# Mutating an antibody Fv against ribosomal protein L30e

A tyrosine on a β-strand stands out among the charged and aliphatic side chains of this site on 50S ribosomal protein L30e from Candidatus Aenigmatarchaeota archaeon. All structures here, and all judgments of whether a mutation helps, harms or preserves binding, are computed rather than measured.

Target sequence: MSIEKEIREAGKKKKLLIGSRVVIKALKNGKLKAVVYAKNCPEERIKDLNYYEKISKIKVIAFNGDSKRLGQVCGKPFNILMVGISK

Starting Fv: VH: EVQLVQSGAEVKKPGDSLKISCKGSGYTFTNYRIGWVRQKPGKGLEWMGIISPGYSFIRYSPSSLGQVSISVDKSISTAYLQWSSLKASDTAMYYCARRLGNIRGGSGGRQFAYWGQGTLVTVSS VL: QSVLTQPPSVSAAPGQKVTISCSGSNSDIGYYYVSWYQQLPETAPKLLIYENNKRASGIPDRFSGSKSGTSATLGITGLQTGDEADYYCGTAKGAGFETVFGTGTKVTVL

Structure prediction before any mutation:
Amino acid sequence: MSIEKEIREAGKKKKLLIGSRVVIKALKNGKLKAVVYAKNCPEERIKDLNYYEKISKIKVIAFNGDSKRLGQVCGKPFNILMVGISK
Amino acid sequence: EVQLVQSGAEVKKPGDSLKISCKGSGYTFTNYRIGWVRQKPGKGLEWMGIISPGYSFIRYSPSSLGQVSISVDKSISTAYLQWSSLKASDTAMYYCARRLGNIRGGSGGRQFAYWGQGTLVTVSS
Amino acid sequence: QSVLTQPPSVSAAPGQKVTISCSGSNSDIGYYYVSWYQQLPETAPKLLIYENNKRASGIPDRFSGSKSGTSATLGITGLQTGDEADYYCGTAKGAGFETVFGTGTKVTVL
């Protein structure tokens, strides 16, 4: 199953968190099983996600598309750099 | 023209230190990640690790972590792979390779488009 | 650990077609673009195919790639003696910093 289909399914199940602030907060609280970031995500944020991937069981997934495409996959009219999928 | 030119072949003994180099030219060095790939005699390709040249990220494979160091010198567009104490099992061909896409996320991105010619490291008594 | 599985060898006569499979998982082939590399005897690997099915510069169209689910395939038509080489699939993993290679396939031209 593609990551786009997994994101859409998470949205339908109300398990999708949108936006860097919300995602990082949920990540720190251990509530996520996955984080997906857009290919134009700033390198320094990718560094932070790499840290969390190393210290926890969370999956960090580099989306093939940019933040415009990730926003479209989420059904939003705005660019999205990062989404989380809750446990 | 993108080129990766590696340092020459090495013949070493167990316990020796070694630093091999990979000089990039024909592109903006700091915009692309450089990986190291080893190939032991008669074996396949094994990814060892990768670095963003600004030293933002270094990621090692599990087998390379704690065994080698990856670094860069941006002023001379050069990446390094370094051992503090070589083992006979380190005998291999070592390649550096540059990813296709830049660090800001280009199309394709994560494939190794450009490869150095390889550095043969032989570690024997 | 993550391994992309390829057949150890394939062979065919000149002019024939060979296909090379690459089996992985959702977290590598499923999520990420697949690449293929050719390694001629005693040379560095060379990128053949990127983004599943796009040929790298200078690669003839008798080389093709495809991906379905968690598997990928390299096709070589019009097999030539110069195609005798090792072929590796490759893809990203995790946060996109990691690369995993296939086990490699030796193509022999009979």

HC and LC mark the antibody's heavy and light chains, each numbered sequentially; residues without a prefix belong to the target. At the start, HC Arg33 in CDR-H1 forms a salt bridge with Glu43, and CDR-H2 lies along the same target helix. CDR-L1 meets the target's N-terminus and the strand around Ile61.

## LC Tyr31→Phe + LC Ala95→Leu

LC Tyr31 in CDR-L1 rests on Ile3, Glu6 and Ile61, hydrogen-bonding to Glu6 and, through its backbone, to Asn64. The backbone of LC Ala95 in CDR-L3 bonds to Tyr37 and Glu53. With these mutations, predicted binding is about the same as at the start, and neither is kept. Phenylalanine loses the Glu6 bond, while leucine trades its backbone bonds for packing against Tyr37, Val60 and the helix from Ile46 to Glu53. Gains and losses may cancel.

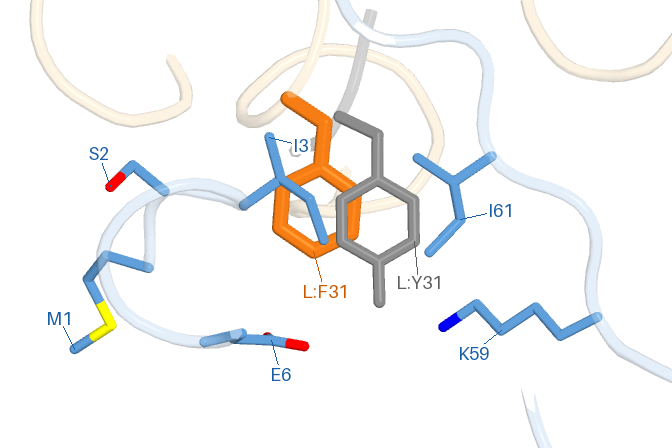
LC Tyr31→Phe, old side chain gray and new orange, with target residues including Ile3, Glu6 and Ile61 in blue. In every panel, a dashed line is a polar contact in that particular model; only those that persist from model to model count as bonds in the text.

## HC Phe57→Met + LC Tyr31→Pro

HC Phe57 in CDR-H2 lies against Ile46, Lys47 and Asn50, while LC Tyr31 covers Ile3 and Glu6. Versus the best design so far, this variant is predicted to be a far weaker binder. Its placement is uncertain, but methionine may cover the helix less well than a ring, and proline may distort CDR-L1.

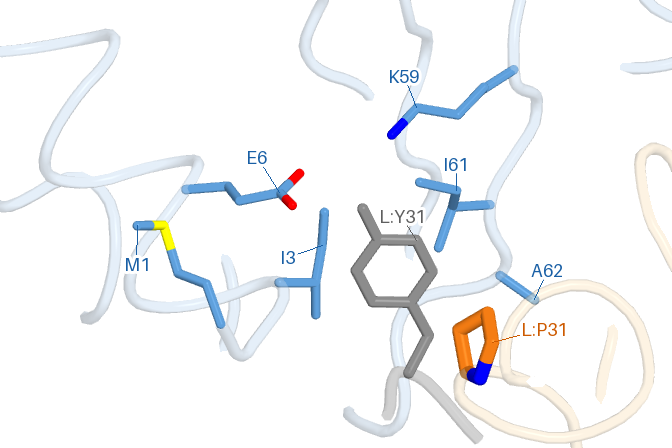
LC Tyr31→Pro beside Ile3, Glu6 and Ile61.

## HC Phe57→Trp + HC Arg104→Tyr + LC Tyr33→Leu

HC Phe57 sits on the Ile46 helix, HC Arg104 in CDR-H3 grazes Asn40, and LC Tyr33 leans on Asn64. Following these mutations, the Fv is expected to bind more weakly. The new contacts are unresolved; tryptophan may crowd the helix, or leucine may fit Asn64 poorly.

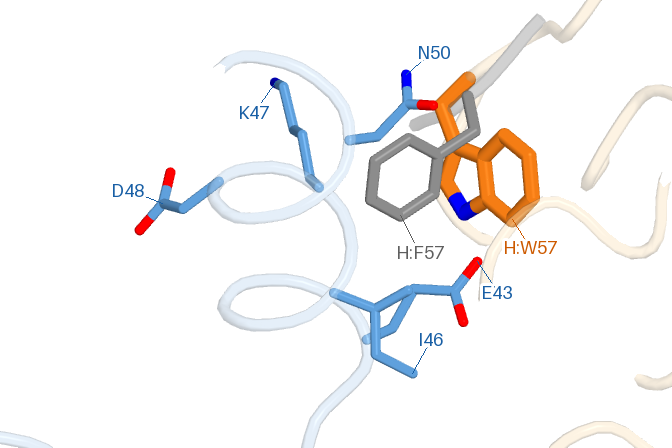
HC Phe57→Trp, laid onto the earlier design's pose, near Ile46, Lys47 and Asn50.

## HC Arg59→Lys + LC Phe97→Ile

HC Arg59 in CDR-H2 hydrogen-bonds to Asn50 and forms a salt bridge with Glu53; LC Phe97 in CDR-L3 contacts Ile46. Once both are replaced, the modelled interaction is severely undermined. No reliable structure emerges. Lysine keeps the charge but lacks arginine's branched tip, which may be needed to reach two partners at once.

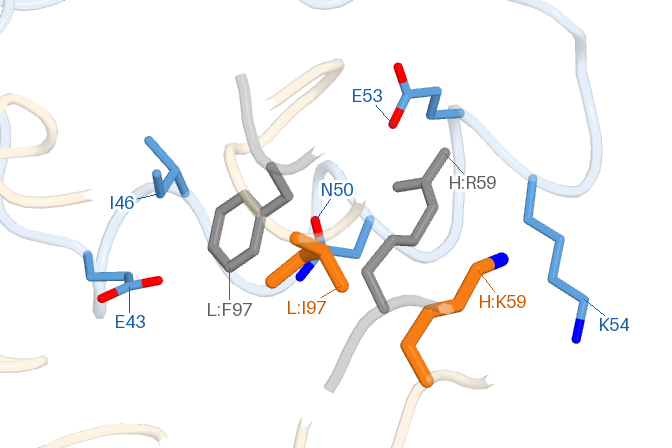
LC Phe97→Ile + HC Arg59→Lys with Ile46, Asn50 and Glu53.

## HC Ile103→Leu + LC Tyr31→Phe

HC Ile103 in CDR-H3 brushes Glu43, and LC Tyr31 bonds to Glu6. This pair is predicted to bind much more loosely, with no dependable geometry. Because the same phenylalanine is tolerated alongside LC Ala95→Leu, either the HC leucine is harmful or that earlier partner masks the cost of losing the hydroxyl.

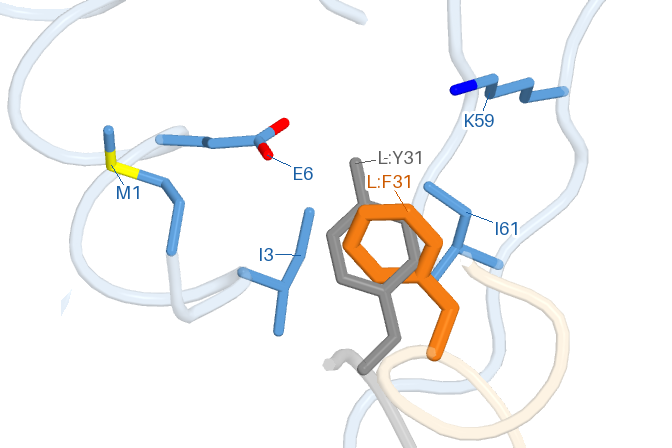
LC Tyr31→Phe near Met1, Ile3, Glu6 and Ile61.

## HC Asn102→Trp + HC Gly105→Ser + LC Gly96→Ser

In CDR-H3, HC Asn102 has no lasting target contact and HC Gly105 skims Lys39; LC Gly96 just reaches Tyr37. Against the best design so far, this variant is computed to be much the weaker binder. It cannot be placed reliably, and such faint contacts explain little, though either loop may need its glycine's flexibility.

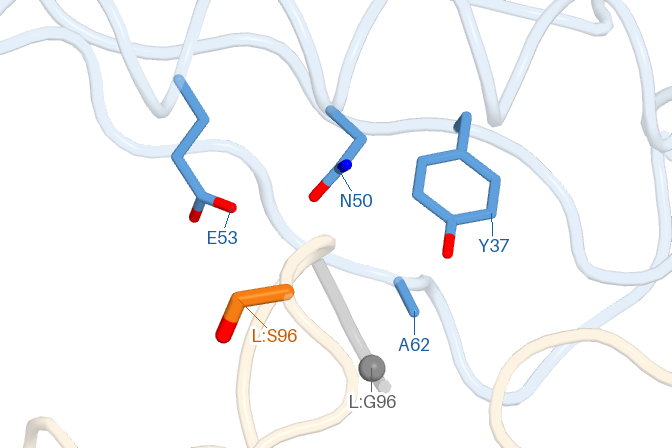
LC Gly96→Ser, superimposed on the earlier design's pose, with Tyr37, Asn50 and Glu53.

## LC Tyr33→Arg + LC Gly96→Asp

LC Tyr33 lies against Asn64, and LC Gly96 sits at the edge of Tyr37. Following these mutations, predicted binding is far weaker. The arrangement is unclear, but aspartate could strain CDR-L3 or repel nearby Glu53, and the ring against Asn64 is gone.

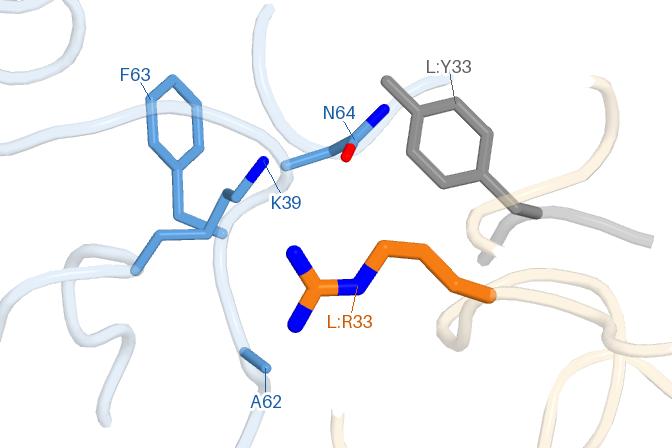
LC Tyr33→Arg with Lys39, Ala62, Phe63 and Asn64.

## HC Arg104→Asn + LC Asn26→Met + LC Tyr32→Phe

HC Arg104 lightly contacts Asn40. In CDR-L1, LC Asn26 hydrogen-bonds to Glu6 and the Met1 backbone, and LC Tyr32 covers Ile61 and Ala62. Once these mutations are made, the predicted interaction is weakened. No trustworthy pose shows why, although methionine cannot reproduce asparagine's hydrogen bonds.

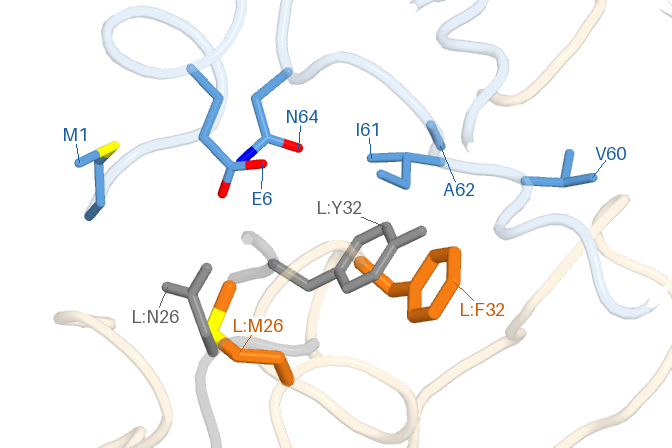
LC Tyr32→Phe + LC Asn26→Met with Met1, Glu6, Ile61 and Ala62.

## HC Ile103→Val + HC Gln111→Glu

Both positions are in CDR-H3, where HC Ile103 grazes Glu43 and HC Gln111 makes no consistent contact. With this pair, the Fv is predicted to bind more tightly, and both mutations are carried forward.

Valine now packs against Glu43, while the glutamate has no steady partner on the target. The backbones of HC Tyr55 and LC Tyr33 gain bonds to Lys47 and Asn64 respectively, and LC Ala95 loses its bond to Tyr37. The smaller valine may let the Fv settle closer, but neither mutation is tested alone.

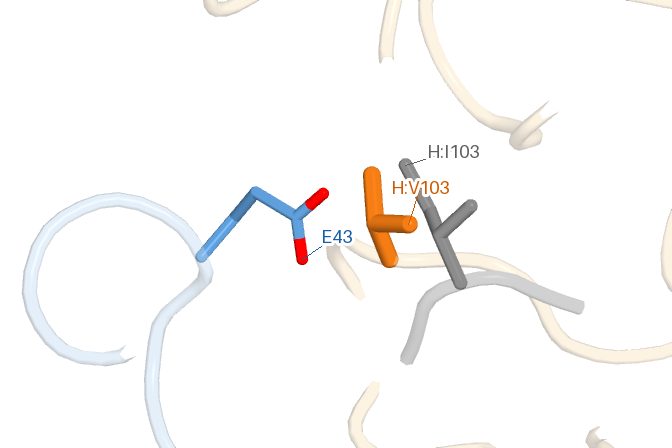
HC Ile103→Val beside Glu43.

## LC Ala95→Pro + LC Gly96→Gln

LC Ala95 now nestles against Leu49 and Asn50, its backbone bonded to Glu53, while LC Gly96 skirts Asn50 and Glu53. Versus the best design so far, this variant is expected to bind far more weakly. Its contacts cannot be assigned, but both mutations restrict the backbone and may turn CDR-L3 away from Glu53.

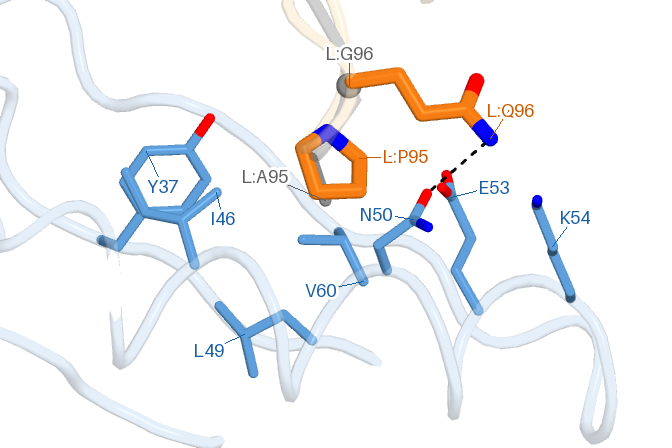
LC Ala95→Pro + LC Gly96→Gln with Tyr37, Leu49, Asn50 and Glu53.

## LC Tyr33→Pro + LC Phe97→Ser

LC Tyr33 holds Asn64 through packing and a backbone bond, and LC Phe97 now rests on Tyr37. Following their replacement, computed binding falls sharply. No clear pose results; removing two rings probably sacrifices packing, and proline may also bend CDR-L1.

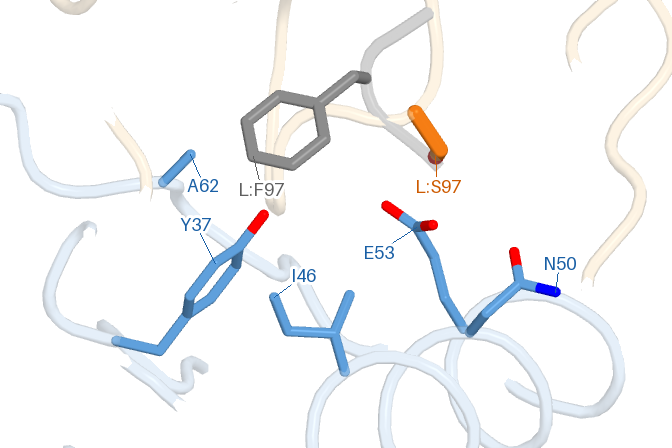
LC Phe97→Ser, overlaid on the earlier design's pose, near Tyr37 and Ile46.

## HC Ser52→Asn + HC Gly108→Pro + HC Arg110→Leu

HC Ser52 in CDR-H2 hydrogen-bonds to Glu43. In CDR-H3, HC Gly108 brushes Lys39, and HC Arg110 lies on Ala62, bonding to the Ala62 and Phe63 backbones. Once all three change, the modelled interaction is badly undermined. The structure is uncertain, but lost hydrogen bonds and a stiffer loop are plausible causes.

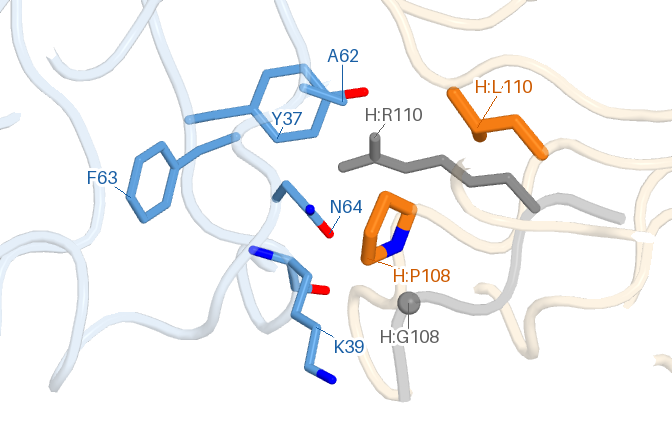
HC Arg110→Leu + HC Gly108→Pro with Lys39, Ala62 and Phe63.

## HC Phe57→Tyr + LC Asn26→Phe + LC Gly94→Lys

Here HC Phe57 contacts Glu43 and Asn50, LC Asn26 bonds to the Met1 backbone, and the backbone of LC Gly94 in CDR-L3 bonds to Tyr37. For this combination, the prediction is much looser binding, without a settled pose. Every replacement adds bulk, so crowding at any of the three could be responsible.

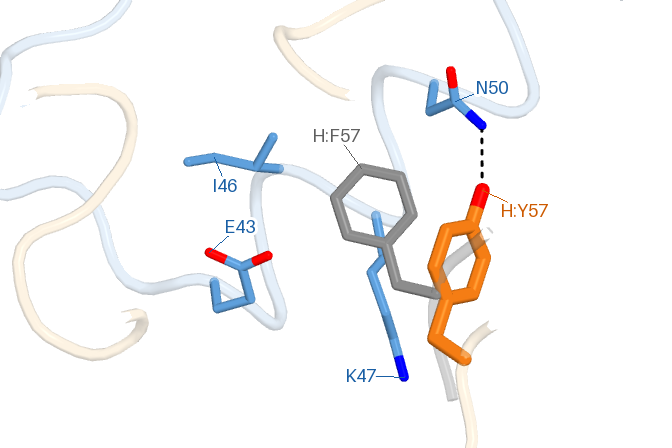
HC Phe57→Tyr with Glu43, Ile46, Lys47 and Asn50.

## HC Ile58→Glu + HC Gly106→Glu + LC Tyr31→Ile

HC Ile58 in CDR-H2 just reaches Asn50, and HC Gly106 in CDR-H3 skims Lys39 and Asn40. LC Tyr31 covers Ser2, Ile3, Glu6 and Ile61. Versus the best design so far, this variant is predicted to bind about equally well, and it is not kept.

Isoleucine retains only the backbone bond to Asn64, and LC Asn26 loses its bond to Met1. HC Glu58 grazes Asn50 and Lys54, while HC Glu106 finds no steady partner. Either the ring is dispensable, or added negative charge near the target's lysines compensates.

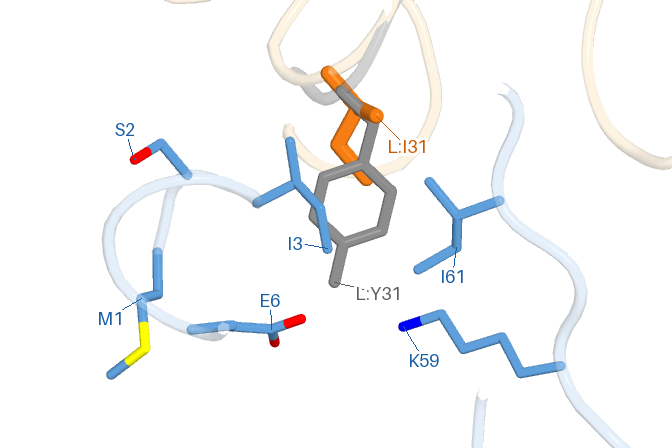
LC Tyr31→Ile with Ser2, Ile3, Glu6 and Ile61.

## HC Arg99→Phe + HC Gly105→Arg + LC Lys93→Leu

HC Arg99 and HC Gly105 in CDR-H3, like LC Lys93 in CDR-L3, have no persistent target contact at this stage. Following these mutations, the Fv is predicted to bind more strongly, and all three are kept.

Only the new arginine reaches the target, faintly, at Lys39 and Asn40. However, HC Ser107 gains packing against Tyr37 and hydrogen bonds to the Lys39 backbone, while HC Arg110 leaves Ala62 and Phe63. This suggests an indirect benefit from reshaping CDR-H3, which cannot be credited to any one mutation.

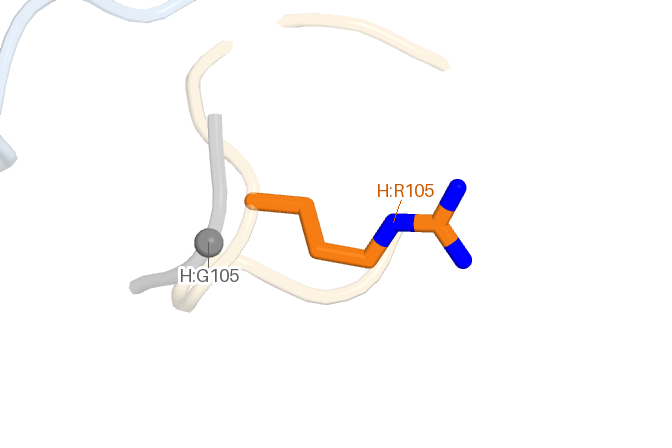
HC Gly105→Arg, with no target residue close enough to be drawn.

## HC Arg99→Phe + HC Ile103→Val + HC Gly105→Arg + HC Gln111→Glu + LC Lys93→Leu

The best design overall carries these mutations. It is predicted to bind far better than the starting Fv, and its interface is modelled with confidence.

Final Fv: VH: EVQLVQSGAEVKKPGDSLKISCKGSGYTFTNYRIGWVRQKPGKGLEWMGIISPGYSFIRYSPSSLGQVSISVDKSISTAYLQWSSLKASDTAMYYCARFLGNVRRGSGGREFAYWGQGTLVTVSS VL: QSVLTQPPSVSAAPGQKVTISCSGSNSDIGYYYVSWYQQLPETAPKLLIYENNKRASGIPDRFSGSKSGTSATLGITGLQTGDEADYYCGTALGAGFETVFGTGTKVTVL

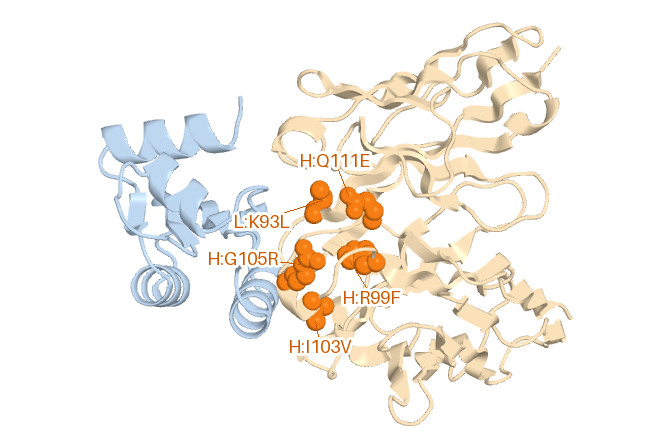
The final complex, target pale blue and binder pale orange, with side chains that differ from the start as orange spheres.

## What this target wants from a binder

Along the helix from Glu43 to Lys54, the predictions favor polar partners around an aromatic center: HC Arg33 and HC Ser52 for Glu43, HC Arg59 for Asn50 and Glu53, and HC Phe57 and LC Phe97 against Ile46. The small LC Gly94, LC Ala95 and LC Gly96 present their backbones to Tyr37 and Glu53, while HC Ser107 and HC Arg110 offer hydrogen bonds to Lys39 and Tyr37 respectively. LC Asn26 supplies an amide for Met1 and Glu6, and LC Tyr32 and LC Tyr33 lay rings against Ile61, Ala62 and Asn64. LC Tyr31 is replaceable in some combinations.

The predictions disfavor variants that put proline in these loops, replace the CDR-L3 glycines, or exchange HC Phe57, HC Arg59, LC Tyr33 or LC Phe97, although each such mutation comes with others and individual blame is uncertain. They favor preserving that core while adjusting positions with little direct contact, chiefly in CDR-H3.